Engineer: This site mixes arginines and histidines with a pair of leucines, so a binder must accommodate charge and grease side by side. The target is UPF0310 protein DFP88_102714 from Pseudomonadota, possibly one domain of it.

Its sequence is: MACWIGIASADHVRGGVAGGFAQLGHGRQDAIRALRRGDWLAYYAPREGMGTGAPVQTFTAIGRVTSDAPYHAAQAMGFHPYRVDVDYVAEARPAAIRPLLEGLDLTRGHKEHWGLLLRGPKRRITPDDMRRIAAAMGVPPGALDRAD

The starting 85-residue minibinder is: SPDEEFLSVLAEPDPKKQKKKLEEIIDKNKEEFIKEIKEGRASKALEKILISPAGDLFYEALMEKIGYNEEVYENLLKITLEALK

The predicted pose of the binder on its target:
């Protein structure tokens, strides 16, 4: 079981949450290939929209991967992104990353340039950091441990 | 040289054109960049890209062309963080 931050704009994540799936790196297989059933994913949105959208700097969704492996999906205009299915925690609330910067293993000691540590498509993180993110999002800490 | 081309990327205001320029630079120099990154090295011009907003585009373009590779990613991140010191 691994823990991941996935980086995608806030508007992109809403589509995935509504559909019960995740895709990363504009649908590329290599961006999502390592995600497996039982892994945890927290989406971080640097911006509202892709590219030059307004900054939001917020963890927007969190869930457990339920697919055994990534699959190829059909999307409009002949676009076929790779996805995994995710059981998103419906009770999770958005959490800004800035209050977490000194506590996260990922960002501790990098206060001036922390954004460079969150370049996409994803980052592997410690289970303790996933627990810290989950707690900030209002998810009980025991939720991550019941995957046994 | 790729250094001159990296500097022209920094002068480009359109992120889509910035990314296209970076893709072309990577295509011409891919094997050399991978070798240098694995050795923990980058030119000063590339370092300027990495510490700028265009660095997001360079990371993206490189991983698209070589496939996501955790070793290359981690070394590129080390180079980026060292360039900020």
């Amino acid at each position: 079981m691994a823990c991941w931050i996935g980086i995608a704009s806030a508007d992109h994540v809403r589509g995935g949450v509504a559909g019960g799936f995740a895709q990363l790196g504009h649908g590329r297989q290599d961006a999502i290939r390592a995600l497996r059933r039982g892994d945890w994913l927290a989406y971080y949105a640097p911006r509202e929209g892709m590219g030059t959208g307004a900054p939001v700097q917020t963890f927007t969704a969190i869930g457990r991967v339920t697919s055994d492996a990534p699959y190829h999906a059909a999307q409009a205009m002949g676009f076929h992104p790779y996805r995994v299915d995710v059981d998103y925690v419906a009770e999770a609330r958005p959490a800004a990353i800035r209050p977490l910067l000194e506590g996260l293993d990922l960002t501790r000691g990098h206060k001036e340039h922390w954004g460079l540590l969150l370049r996409g498509p994803k980052r592997r993180i410690t289970p303790d950091d996933m627990r810290r993110i989950a707690a900030a999002m209002g998810v009980p800490p025991g939720a991550l441990d019941r995957a046994d | 040289s790729p250094d001159e081309e990296f500097l022209s990327v920094l002068a480009e205001p359109d992120p889509k054109k910035q990314k296209k320029k970076l893709e072309e630079i990577i295509d011409k120099n891919k094997e050399e960049f991978i070798k240098e990154i694995k050795e923990g090295r980058a030119s000063k011009a590339l370092e300027k890209i990495l510490i700028s907003p265009a660095g997001d585009l360079f990371y993206e373009a490189l991983m698209e062309k070589i496939g996501y590779n955790e070793e290359v990613y981690e070394n590129l991140l080390k180079i980026t963080l060292e360039a900020l010191k």

Analyst: Every structure and binding effect here is computed, not measured. Each mutant is built from and compared with the reference, the best design so far.

Engineer: My colleague thinks Y to G at position 59, E to D at 64 and E to Y at 70 together weaken binding. Is that true?

Analyst: Yes, predicted binding is far weaker. In the reference, binder Y59 rests against target R119, binder E64 meets target R28, and binder E70 grazes target R124. The mutant cannot be placed reliably, and no single change can be blamed.

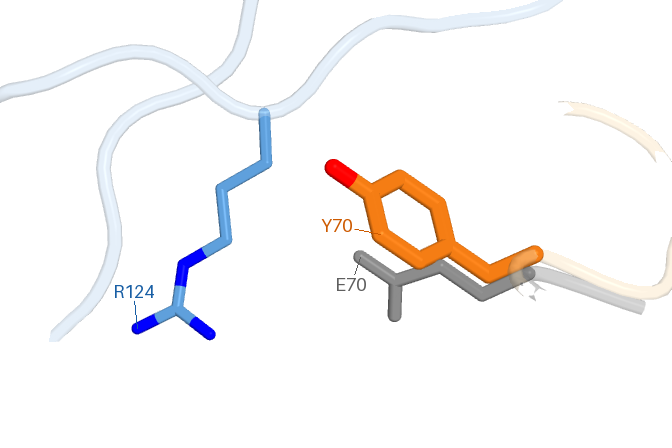
E to Y at position 70 near target R124, with the old side chain gray, the new one orange and target residues blue. In every panel, a dashed line is a polar contact in that particular model; some don't hold up in repeat predictions, and the text doesn't count them.

Engineer: Would you expect E to W at position 60, Y to V at 73 and E to F at 74 to destabilise the complex?

Analyst: Yes, severe destabilisation is predicted. The old side chains supply hydrogen bonds to target H26 and the R119 backbone, plus a salt bridge to target R123. Removing them together may explain why no dependable binding arrangement emerges.

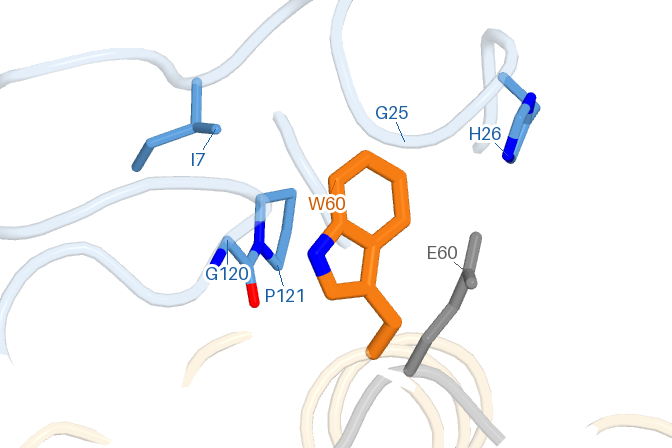
E to W at position 60 near target G25, H26 and P121.

Engineer: Does Y to V at position 59 bring stronger binding?

Analyst: No, predicted binding roughly matches the reference, so tyrosine stays. Valine still leans on target R119 from helix 4, suggesting that a smaller hydrophobic group suffices. Elsewhere, the binder gains contact with target L116 but loses a hydrogen bond to target D30.

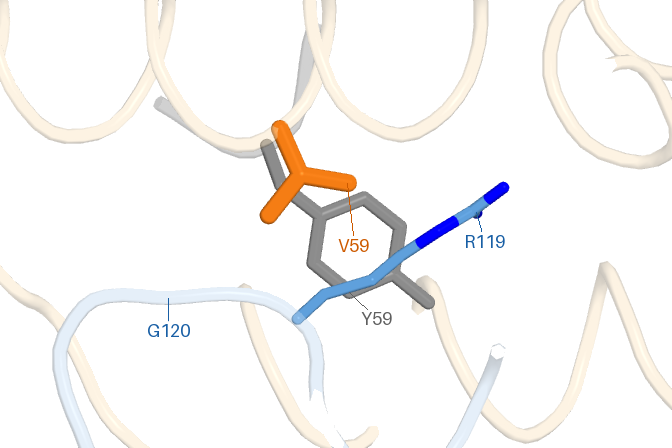
Y to V at position 59 near target R119 and G120.

Engineer: How does binding shift, if at all, with L to K at position 81?

Analyst: It shifts sharply downward in the prediction. This helix 5 leucine only brushes target H110 and L117, yet the mutant has no reliable placement. A charge may be unwelcome beside the target's leucine, though such light contacts hardly explain so large a loss.

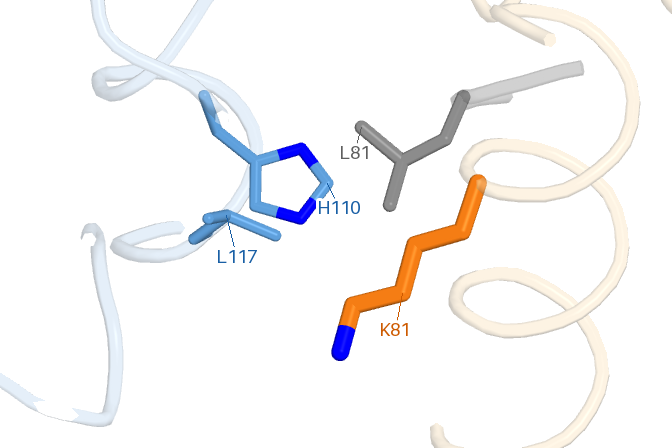
L to K at position 81 near target H110 and L117.

Engineer: Is my colleague right that Y to F at position 73 gives poorer binding?

Analyst: No, predicted binding is far stronger, and this becomes the reference. Tyrosine hydrogen-bonds to the target's R119 backbone and touches its R123, while phenylalanine makes no persistent contact. However, binder Y59 gains target G120, and binder M63 gains target G25 and R28, as binder E64 and Y68 each lose a contact. Dropping the hydroxyl may let the binder settle differently.

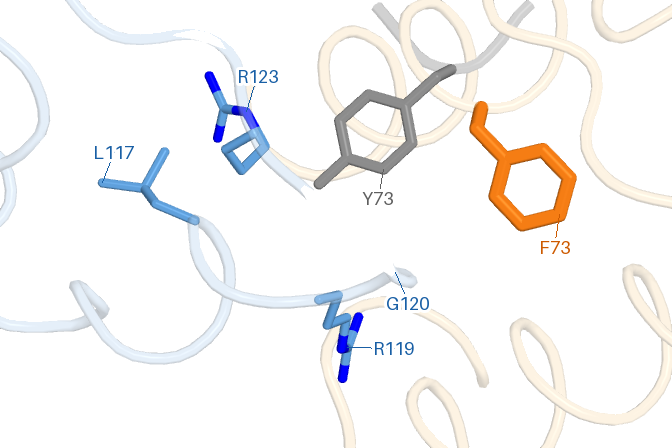
Y to F at position 73 near target R119, G120 and R123.

Engineer: Would L to P at position 77 destabilise the complex?

Analyst: No, the modelled complex is stabilised, and proline is carried forward. The position trades target L117 for R123. Binder E70 gains a salt bridge to target R124, and binder D56 and Y68 gain packing against target R119 and K122, respectively. Proline usually strains a helix, so the benefit may come from repositioning helix 5.

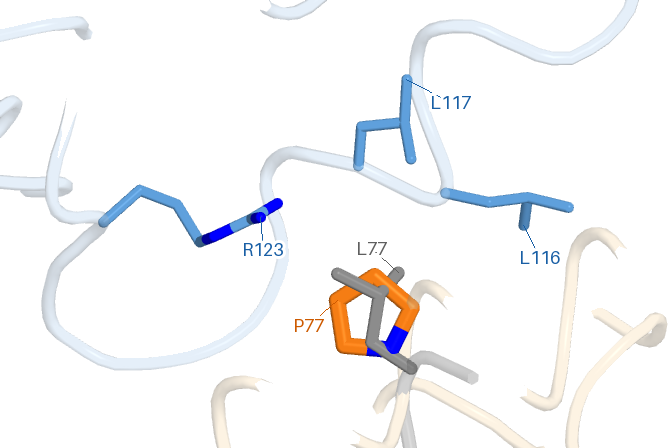
L to P at position 77 near target L116, L117 and R123.

Engineer: Does Y to V at position 68 strengthen binding?

Analyst: No, computed binding is comparable, and tyrosine stays. In this binder loop, valine keeps the backbone hydrogen bond to target D30 and contact with target D30, A31 and P121, but misses K122. Binder E70 switches from target R124 to K122, perhaps compensating, while binder E74 loses target R123.

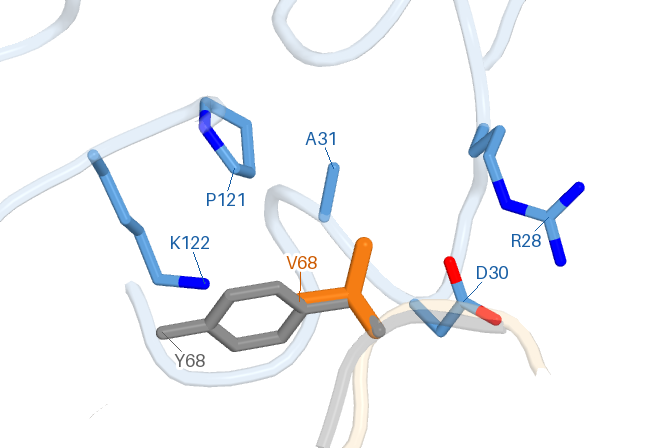
Y to V at position 68 near target D30, A31, P121 and K122.

Engineer: Can you tell me how binding shifts with M to E at position 63?

Analyst: It is predicted to shift downward. Methionine reaches from helix 4 across target G25, R28 and P121. Glutamate keeps only P121, and binder E60 loses its hydrogen bond to target H26. Despite the nearby arginine, this spot seems to prefer a nonpolar side chain.

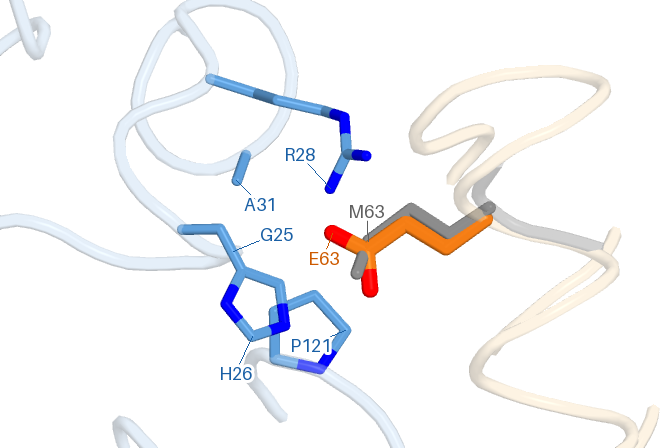
M to E at position 63 near target G25, R28 and P121.

Engineer: My colleague expects poorer binding from E to K at position 74. Do you agree?

Analyst: Yes, predicted binding is much poorer. Glutamate forms a salt bridge with target R123 and a hydrogen bond to the target's R124 backbone. Lysine holds neither, and binder E70 also loses its bridge to R124. Repulsion from these arginines is a plausible cause.

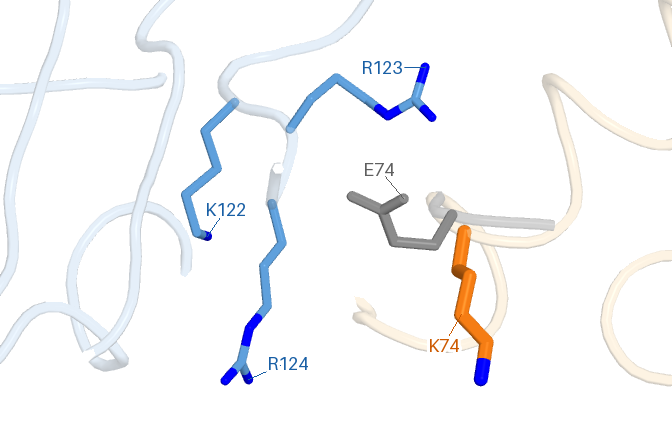
E to K at position 74 near target K122, R123 and R124.

Engineer: Would you expect Y to D at position 59, E to Q at 74 and L to V at 81 to destabilise the complex?

Analyst: Yes, a large loss of stability is predicted. Binder D59 replaces packing with a salt bridge to target R119, but the backbones of binder L50 and S52 release that arginine. Binder Q74 offers hydrogen bonds without the bridge to target R123, while binder V81 keeps target H110 and L117 and adds L116. The lost arginine anchors may outweigh these gains, though the changes cannot be separated.

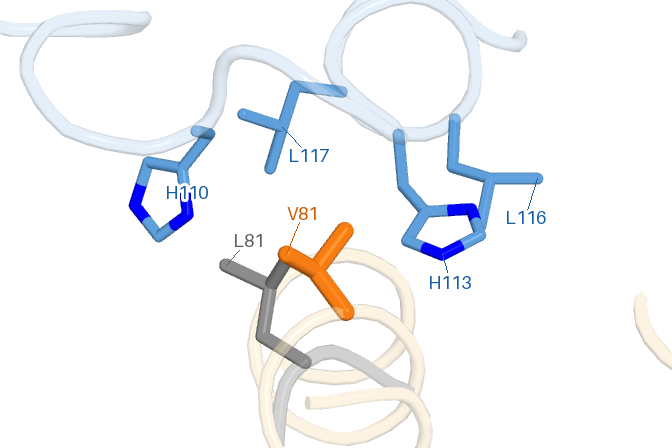
L to V at position 81 near target H110, L116 and L117.

Engineer: Do M to L at position 63, P to H at 77 and E to N at 82 bring stronger binding?

Analyst: Yes, stronger binding is predicted, and all three enter the reference. Binder L63 keeps target G25 and R28. Where proline touches only target R123, histidine lies against both R119 and R123 and hydrogen-bonds to the latter. Binder F73 gains target G120, while position 82 has no lasting contact either way. No change earns the credit alone.

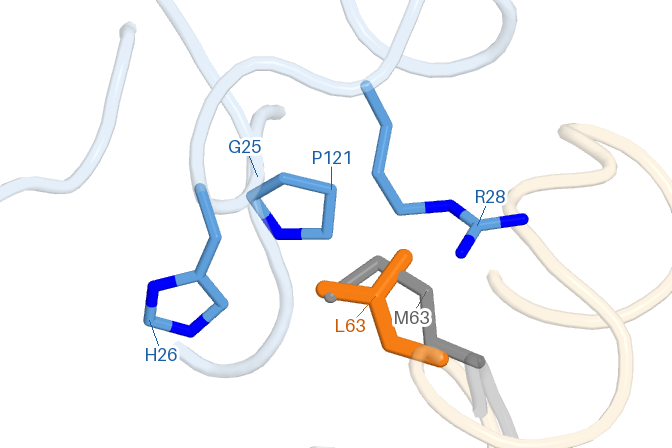
M to L at position 63 near target G25, H26, R28 and P121.

Engineer: How does binding shift with L to Q at position 50, I to S at 66 and L to I at 81?

Analyst: Predicted binding falls steeply, with no trustworthy placement. In the reference, binder L50 in helix 3 holds target R119 through its backbone, binder L81 touches target H110 and L117, and binder I66 makes no regular contact. The two polar replacements might disturb the binder's own fold, but the contacts leave the cause open.

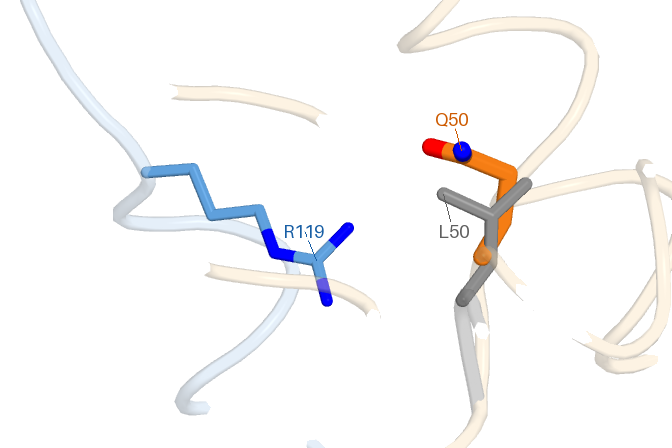
L to Q at position 50 near target R119.

Engineer: Is it true, as my colleague thinks, that Y to I at position 68 weakens binding?

Analyst: Yes, the predicted loss is large. Isoleucine keeps target D30, A31 and P121 but misses K122. Binder E70 moves from target R124 to K122, and binder F73 loses target G120. Valine makes similar contacts without penalty in an earlier reference, so these contacts do not fully explain the drop.

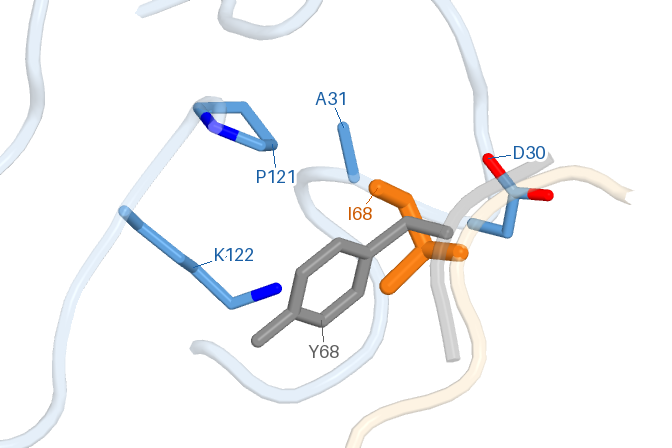
Y to I at position 68 near target D30, A31, P121 and K122.

Engineer: Would G to E at position 55, L to N at 63 and H to Q at 77 destabilise the complex?

Analyst: Yes, it is predicted to be much less stable, with no convincing arrangement. Binder G55 sits close to target R119, so glutamate might crowd it. Asparagine replaces a nonpolar contact with target G25 and R28, and glutamine removes the ring beside target R119 and R123. Any of these could contribute.

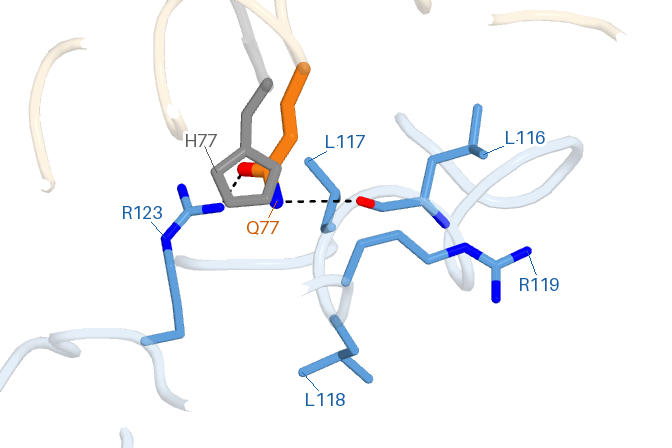
H to Q at position 77 near target L117, R119 and R123.

Engineer: Does H to I at position 77 bring stronger binding?

Analyst: No, modelled binding is about equal, so histidine stays. Isoleucine loses target R119 and the hydrogen bond but still touches target R123, against which binder E74 now also packs. That hydrogen bond appears dispensable.

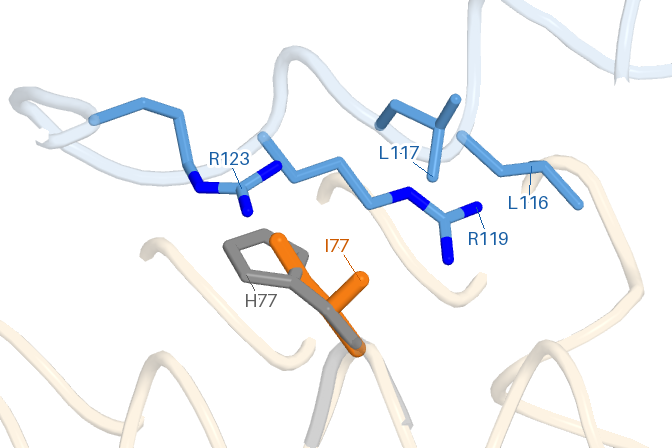
H to I at position 77 near target R119 and R123.

Engineer: Which way, if any, does binding shift with E to K at position 24, E to D at 74 and H to A at 77?

Analyst: It shifts downward in the prediction. Position 24 in helix 2 makes no sustained contact before or after, and binder D74 keeps the bridge to target R123. Alanine only skims target L116, L117 and R123, so lost bulk at 77 is a plausible cause, though not an isolated one.

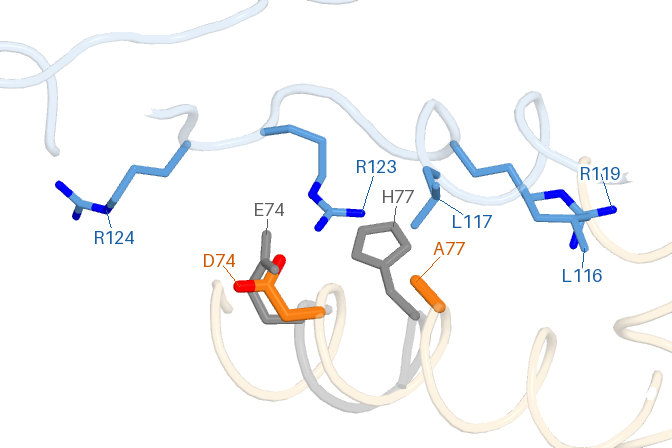
H to A at position 77 and E to D at 74 near target L117, R119, R123 and R124.

Engineer: My colleague suspects L to I at position 81 weakens binding. What is your opinion?

Analyst: Predicted binding is comparable, and leucine stays. Isoleucine loses target H110 but keeps L117, so the hydrophobic contact seems sufficient. This also points to the changes at 50 and 66 in the earlier mutant containing I81.

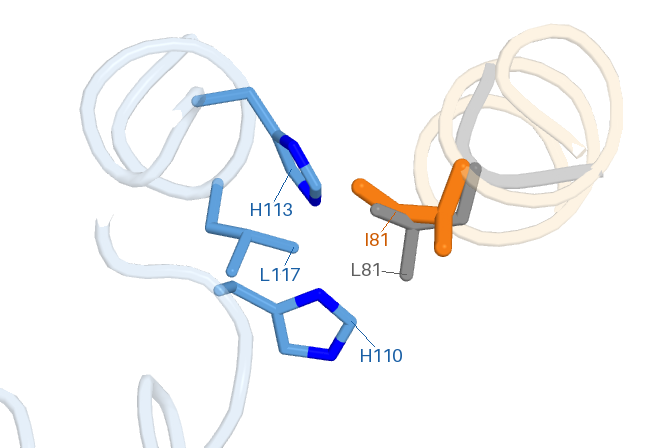
L to I at position 81 near target H110, H113 and L117.

Engineer: Which design is best overall?

Analyst: It carries M to L at position 63, Y to F at 73, L to H at 77 by way of proline, and E to N at 82. Its predicted binding is far stronger than the starting design's, and its interface is confidently modelled.

Its sequence is: SPDEEFLSVLAEPDPKKQKKKLEEIIDKNKEEFIKEIKEGRASKALEKILISPAGDLFYEALLEKIGYNEEVFENLHKITLNALK

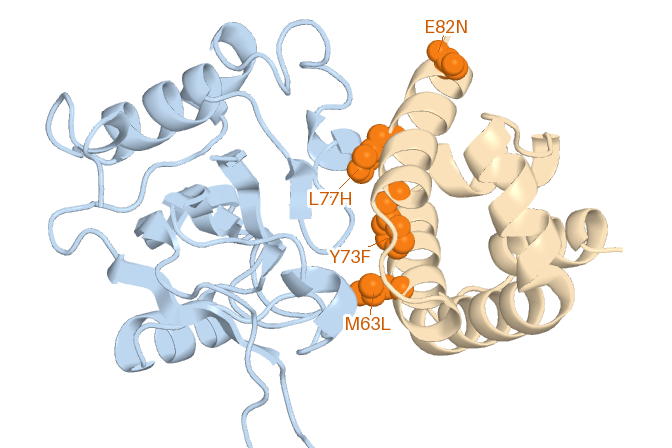
The whole final complex, with the target pale blue, the binder pale orange and side chains that differ from the start as orange spheres.

Engineer: What does this target want from a binder?

Analyst: The predictions favor surrounding target R119 with the backbones of binder L50 and S52, an acid at 56, and a packing side chain at 59, either tyrosine or valine. They also favor acids at binder 70 and 74 facing target R124 and R123, with binder E60 hydrogen-bonding to target H26.

Nonpolar groups complete the fit: leucine or methionine at 63, phenylalanine at 73 against target G120 and P121, and leucine or isoleucine at 81 against target L117. Histidine or isoleucine suits 77, and tyrosine is the safest choice at 68.

The predictions disfavor lysine at 74 or 81, glutamate at 63 and isoleucine at 68. A nearby arginine does not always call for an acid, because its long side chain also offers a surface for packing.